User: What is the target, and where does the antibody meet it?

Reply: It is a bacterial RelE/StbE-family toxin from a toxin-antitoxin addiction module. The site combines a strand near its N-terminus, neighboring helices, and a strand and loop toward its C-terminus.

User: The target sequence is: MPAKYLSTDKSVQKQLKKLPLHINEKVIKVLSVIQENPLSGVRLHGDLKNYYKFRVGDYRIIYKFDKTLSIVEILKVEHRQGVYR

The starting antibody Fv is: VH: DVQLQESGPSLVKPSQTLSLTCSVTGDSIENNINSWIRKFPGNRLEYMGYVLKDRKREYNPSLKSRISITRDTSKNQYYLDLNSVTTEDTATYYCANNAGVYWGQGTLVTVSA VL: DIVLTQSPATLSVTPGNSVSLSCRASQSIILFLHWYQQKSHESPRLLIKYSKKLESGIPSRFSGSGSGTDFTLSINSVETEDFGMYFCQQTFSFPFTFGGGTKLEIK

This is the structural model for those sequences.
């Protein structure tokens, strides 16, 4: 059930650096939750099978789970509204 | 139980290519991130690079184009090639999965004229 | 590259006492910090992954804490089998990097 690996790509690394401190703490907790149960997120629609979202207050985490490699890859941490404000 | 075992030469001359094999038992290499790590004299560890299934691979920029990691799934083996070695490449070489759960025993490679 | 600075370089302890080992990152690595033990003539052994997750088969006297830039490995009631080298590793940003190590030795 738990994923063996948790990773980020370079764009997410930039996003994580810019988050307010209190959001970072919430994100850390959620990353642990996702790693312990990768299927706990909401699956994305359409052709994005194996892609999930997980809400963190006003933010969401978009991730992919590769069951064979047991890898959760964090793809995006974005404000839930989808607008730059 | 997953086991990793390094094999290859213990002595390589400068300017030659260092070639090592990691033999894996207990799981398919396709189910893991296949990596090489080396430990220099003085206890400094360097992550050299990895390869995983969709042919994704990353190599440490410190090694530039000298490094190649390849694999043969039919033999359940993966390989390190390090070109143009110098005495500064003398180290103990480990194969490992990227989770760090399983490491080979390591093989000392000395680069000496 | 992200630099990991481990302190102290050497830590002398009497068995039965508790110790803490420090790893500090040059920039935030969030929770992407792992702890390894390496005894003489052995391969590294993963103790703690992602800052605080104890690896299966590792005694519960080992624990990890921290996030961001400051991380701690704690050993409650050190046993004689615990002496050796301890390394931290980050997997937040490639190339992944290791700290310089802390040697835990008998006092």
């Amino acid at each position: 059930m738990p994923a063996k690996y948790l990773s980020t790509d370079k764009s997410v690394q930039k996003q994580l650096k810019k988050l307010p401190l209190h959001i970072n703490e919430k994100v850390i907790k959620v990353l642990s939750v996702i790693q312990e149960n990768p299927l706990s997120g909401v699956r994305l629609h359409g052709d994005l099978k194996n892609y999930y979202k997980f809400r963190v207050g006003d933010y969401r985490i978009i991730y992919k789970f590769d069951k064979t490699l047991s890898i959760v890859e964090i793809l995006k941490v974005e404000h839930r509204q989808g607008v730059y404000r | 139980d997953v086991q990793l075992q390094e094999s290859g030469p213990s002595l390589v001359k400068p300017s030659q290519t260092l070639s090592l094999t990691c033999s894996v038992t207990g799981d398919s290499i396709e189910n893991n991130i296949n990596s090489w790590i080396r430990k220099f004299p003085g206890n400094r560890l360097e992550y050299m690079g990895y390869v995983l299934k969709d042919r994704k691979r990353e190599y440490n920029p410190s090694l530039k184009s000298r490094i190649s990691i390849t694999r043969d799934t039919s033999k359940n083996q993966y390989y390190l090639d390090l070109n143009s070695v110098t005495t500064e490449d003398t180290a103990t070489y480990y194969c490992a999965n990227n989770a760090g759960v399983y490491w080979g025993q390591g093989t000392l490679v000395t680069v000496s004229a | 590259d992200i630099v990991l600075t481990q302190s102290p370089a050497t830590l002398s302890v009497t068995p039965g006492n508790s110790v803490s080992l420090s790893c500090r990152a040059s920039q935030s690595i969030i929770l992407f910090l792992h702890w390894y033990q390496q005894k003489s003539h052995e391969s590294p052994r993963l103790l703690i992954k992602y800052s605080k997750k104890l690896e299966s088969g590792i005694p519960s006297r080992f624990s990890g804490s921290g996030s961001g830039t400051d991380f701690t490995l704690s050993i409650n009631s050190v046993e004689t089998e615990d002496f050796g080298m301890y390394f931290c590793q980050q997997t937040f940003s490639f190339p992944f990097t290791f700290g310089g190590g802390t040697k835990l030795e008998i006092k």

How should I read the results?

Reply: Residues are numbered sequentially along each chain, not by an antibody scheme. All structures and changes in binding are computed, and none is confirmed by measurement. Each mutant is compared with the template, the best design up to that point.

User: What does heavy-chain E30Q + light-chain F92G do?

Reply: Computed binding goes down sharply, with no reliable pose. Light-chain F92 rests against target Q13 and L16, and its backbone hydrogen-bonds to T8 and Q13, while heavy-chain E30 only grazes target T68 and L69. Losing the ring is the likelier cause, though neither replacement is isolated.

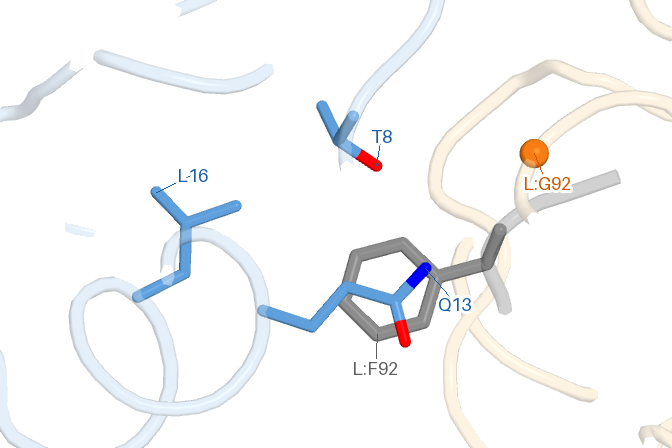
Light-chain F92G near target T8, Q13 and L16, with the old side chain gray, the new one orange and target residues blue. Throughout, dashed lines are the polar contacts of just the one model drawn; the text counts only contacts that most of the models share.

User: And light-chain Y50E + F92W?

Reply: This ranks far lower and cannot be placed with confidence. Light-chain Y50 lies against target Y5, L6 and Q35 and hydrogen-bonds to the L6 backbone. Glutamate puts charge on that largely nonpolar patch, and tryptophan may crowd the space F92 fills. Either could be responsible.

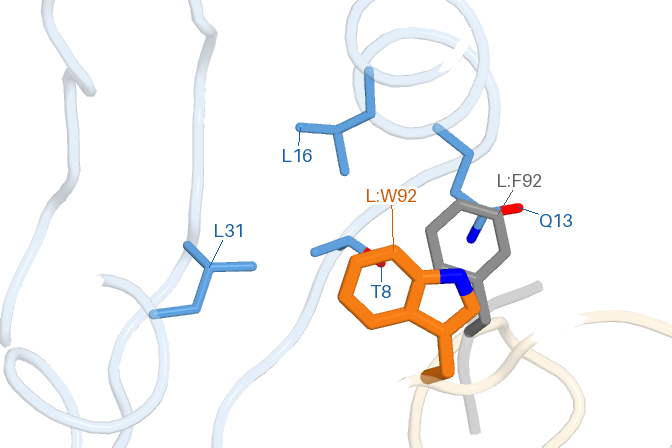
Light-chain F92W with target T8, Q13, L16 and L31.

User: What about heavy-chain L52I + light-chain F32H?

Reply: The calculation strongly disfavors it and finds no dependable pose. Heavy-chain L52 contacts target L69, and light-chain F32 covers target L6 and T8. Isoleucine stays hydrophobic, whereas histidine makes the ring smaller and more polar, but this pair cannot separate their effects.

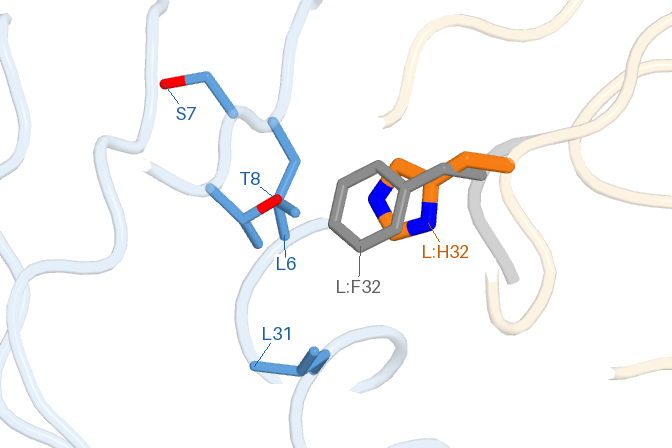
Light-chain F32H beside target L6, S7, T8 and L31.

User: How does light-chain I30V + Y50T fare?

Reply: It comes out far behind in the prediction, its placement uncertain. Light-chain I30 touches target L16 and I28, and Y50 reaches the N-terminal strand. Both replacements shorten the side chain, plausibly leaving gaps.

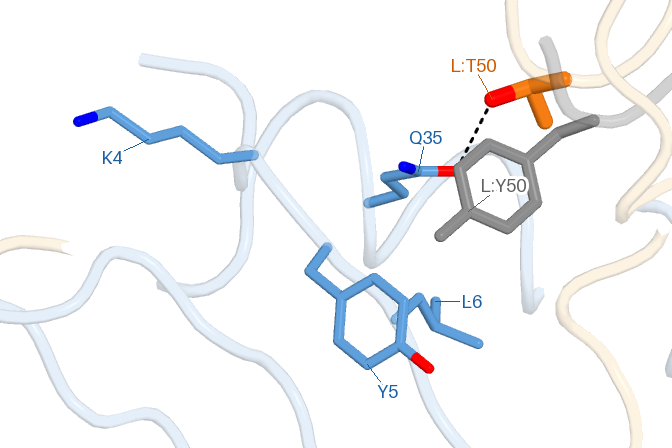
Light-chain Y50T with target K4, Y5, L6 and Q35.

User: And heavy-chain L52A alone?

Reply: The modelled interface deteriorates severely, leaving no trustworthy pose. Alanine probably cannot reach target L69 as leucine does, suggesting that this CDR-H2 position needs hydrophobic bulk.

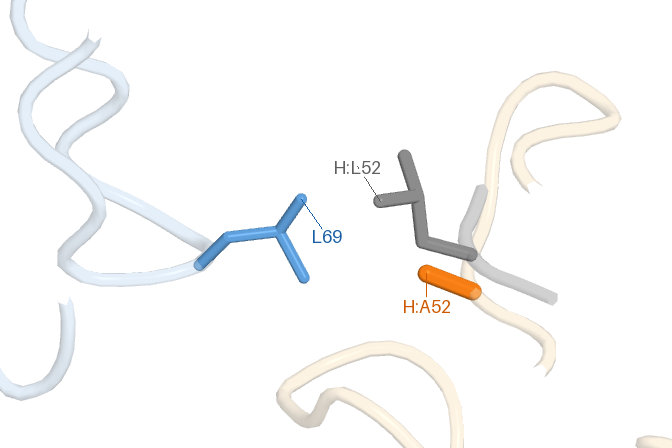
Heavy-chain L52A next to target L69.

User: What happens with heavy-chain K53T?

Reply: It ranks much lower, again without a settled pose. The lysine forms a salt bridge with target D66 and lies along L69. Threonine has neither its charge nor its length, and both may matter.

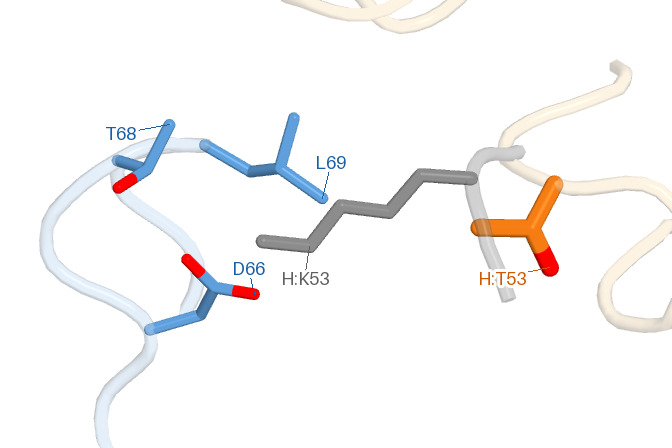
Heavy-chain K53T near target D66, T68 and L69.

User: What about light-chain L31I + Y50H?

Reply: Computed binding goes down steeply, and the pose is unresolved. Light-chain L31 sits against target I28 and L31 on a helix, where different branching could fit poorly. Histidine at 50 probably falls short of tyrosine's hydrogen bond to target L6. Their separate shares are unknown.

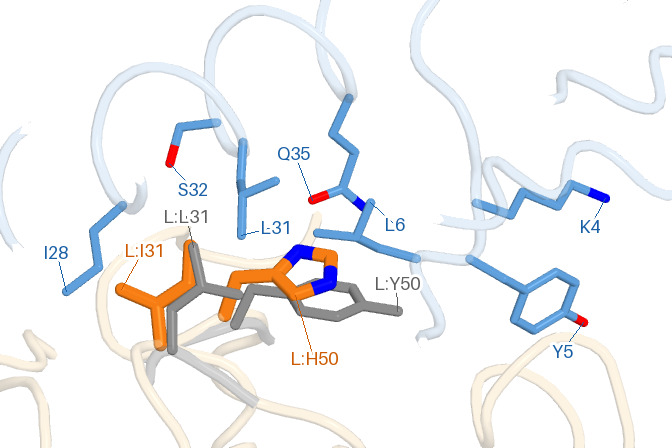
Light-chain L31I + Y50H laid onto the earlier design's pose, with target K4, Y5, L6, I28, L31, S32 and Q35.

User: And heavy-chain L52I + V101A?

Reply: This comes out ahead in the prediction and becomes the template. Heavy-chain I52 keeps target L69 and adds I71, while position 101 makes no lasting contact before or after. Heavy-chain R55 takes over the salt bridge to target D66 from K53, heavy-chain N98 meets target K4, and light-chain L31 trades target I28 for S32.

The extra hydrophobic packing may help, but V101A could act indirectly, so neither gets sole credit. Since I52 is tolerated here, suspicion for the earlier pair shifts toward light-chain F32H.

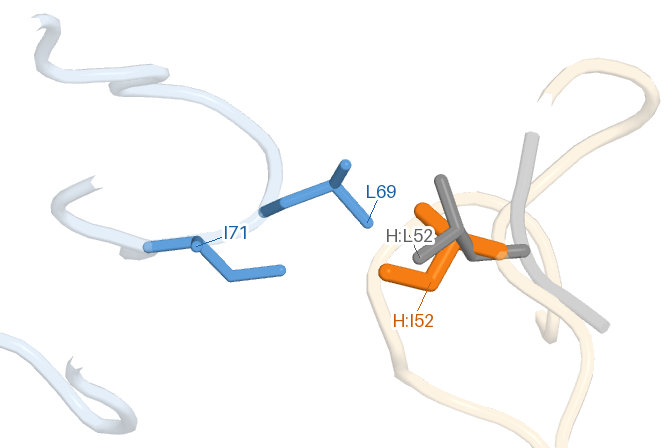
Heavy-chain L52I with target L69 and I71.

User: What does light-chain S51M + K53H do?

Reply: The modelled interface improves greatly, and both replacements enter the template. Light-chain S51 has no persistent contact, but methionine reaches target I28. Light-chain K53 hydrogen-bonds to target S32 and forms a salt bridge with E36; histidine instead hydrogen-bonds to E36 and packs against P2, Q35 and E36. Broader packing may outweigh the lost charge pair, though the credit cannot be divided.

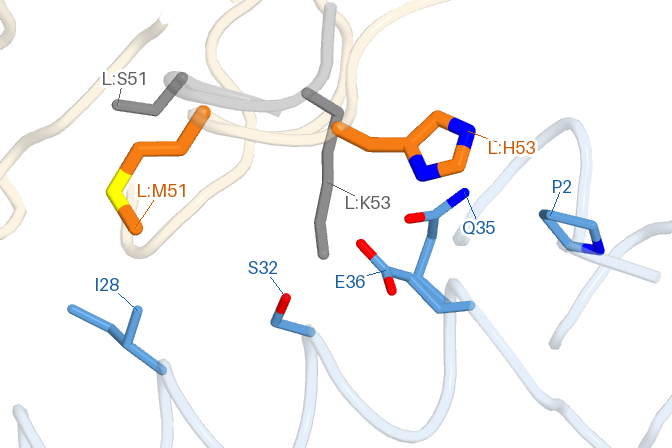
Light-chain S51M + K53H with target P2, I28, S32, Q35 and E36.

User: How about light-chain Y50F + K52L?

Reply: It is heavily disfavored by the calculation. Phenylalanine retains the packing on target Y5, L6 and Q35 but lacks the hydroxyl that bonds to the L6 backbone. Position 52 only brushes target S32 either way, so the missing hydrogen bond is the more plausible explanation.

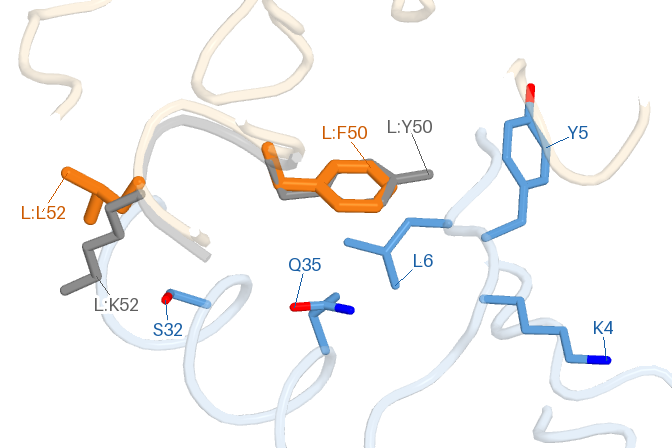
Light-chain Y50F + K52L near target K4, Y5, L6, S32 and Q35.

User: And heavy-chain I33L + light-chain Y50D?

Reply: The mutant ranks far lower, with no convincing pose. Heavy-chain I33 contacts target Y5 and I71, a fit leucine might disturb. Aspartate at light-chain 50 swaps the ring and hydroxyl for a short, charged group. Both could contribute.

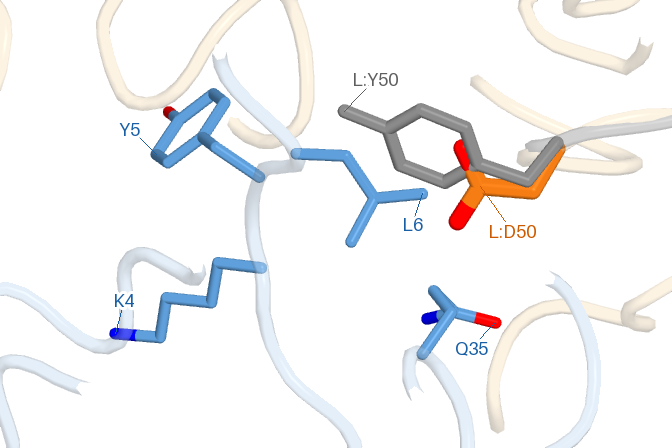
Light-chain Y50D laid onto the earlier design's pose, with target K4, Y5, L6 and Q35.

User: What about light-chain Y50L by itself?

Reply: Computed binding goes down a long way. Leucine still touches target L6 and Q35 but loses Y5 and the backbone hydrogen bond, and light-chain H53 loses target P2. Hydrophobicity alone appears insufficient here.

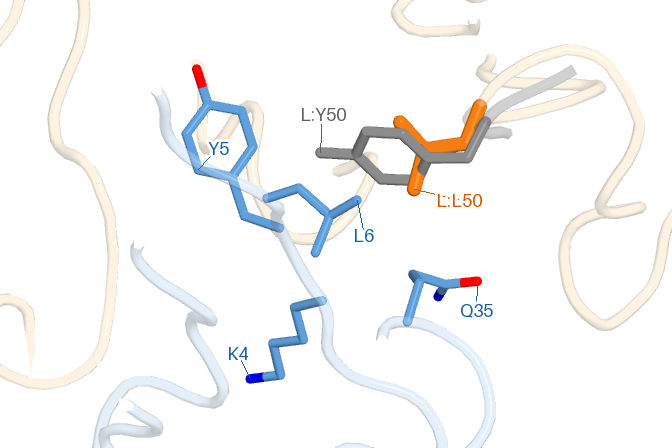
Light-chain Y50L beside target K4, Y5, L6 and Q35.

User: How does heavy-chain N31V + A99K fare?

Reply: The prediction puts it far behind and yields no reliable placement. Heavy-chain N31 merely skims target T68 and L69, whereas A99 in CDR-H3 sits against target Y5. A long, charged lysine may not fit there, although N31V cannot be cleared.

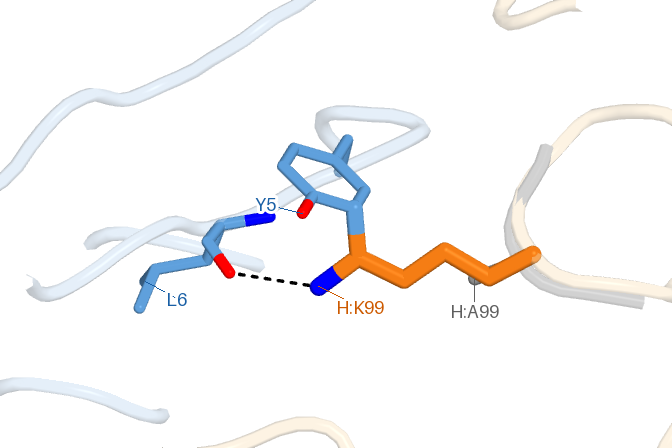
Heavy-chain A99K with target Y5 and L6.

User: And light-chain I30W?

Reply: The calculation favors it, making it the new template. Tryptophan keeps isoleucine's contacts with target L16 and I28 and extends to N24 and V27. Its broad ring apparently covers more of this mostly hydrophobic surface between helices.

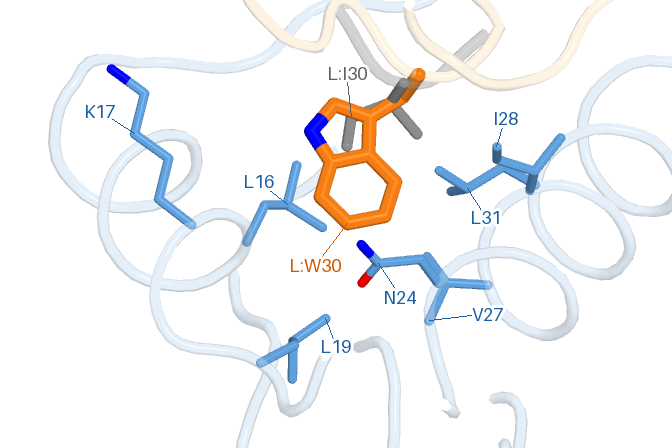
Light-chain I30W among target L16, K17, L19, N24, V27, I28 and L31.

User: What does light-chain K52G do?

Reply: Computed binding is essentially unchanged, so the template stays. The faint touch on target S32 disappears, as does heavy-chain I52's contact with target I71, suggesting neither is crucial. The lysine seems dispensable, which further implicates Y50F in the earlier pair.

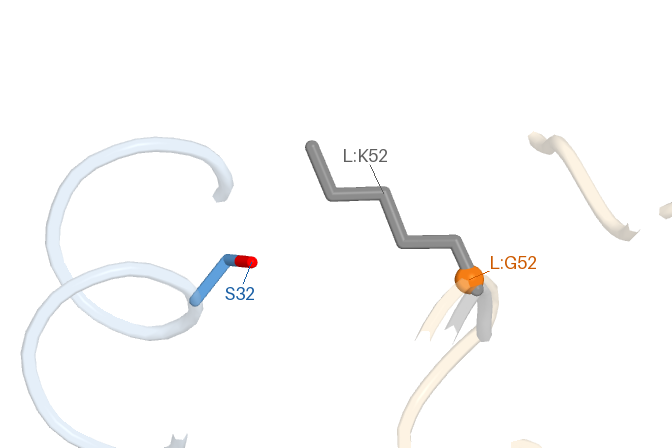
Light-chain K52G near target S32.

User: Which design is best overall?

Reply: The one carrying heavy-chain L52I + V101A and light-chain I30W + S51M + K53H. It ranks far higher than the start, with a confidently predicted interface.

Its sequence is: VH: DVQLQESGPSLVKPSQTLSLTCSVTGDSIENNINSWIRKFPGNRLEYMGYVIKDRKREYNPSLKSRISITRDTSKNQYYLDLNSVTTEDTATYYCANNAGAYWGQGTLVTVSA VL: DIVLTQSPATLSVTPGNSVSLSCRASQSIWLFLHWYQQKSHESPRLLIKYMKHLESGIPSRFSGSGSGTDFTLSINSVETEDFGMYFCQQTFSFPFTFGGGTKLEIK

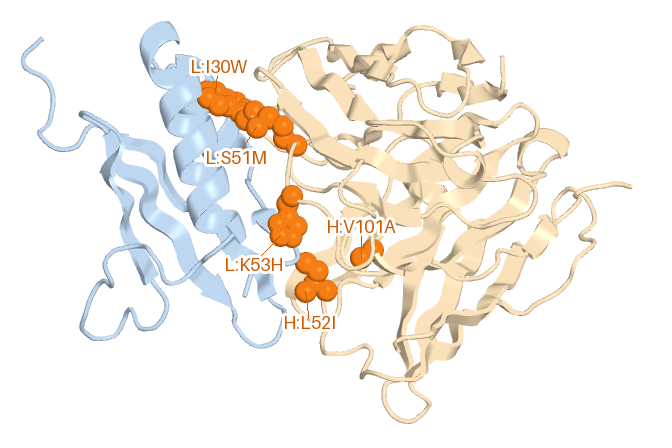
The final complex, with the target pale blue, the binder pale orange and side chains that differ from the start as orange spheres.

User: What does this target want from a binder?

Reply: The predictions favor tyrosine at light-chain 50, offering a ring to target Y5 and a hydroxyl to the L6 backbone. On the helices, they favor a large aromatic at light-chain 30 and, as a pair, methionine at 51 and histidine at 53. Light-chain F32 and F92 are worth keeping over target L6, T8, Q13 and L16, though that evidence comes from paired replacements.

On the heavy chain, they favor a branched hydrophobic residue at 52 against target L69, positive charge near target D66 from K53 or R55, and probably I33 and a small residue at 99 beside target Y5. They argue against replacing light-chain Y50, shortening heavy-chain 52 or 53 to alanine or threonine respectively, and, less certainly, introducing charge against target Y5 and L6.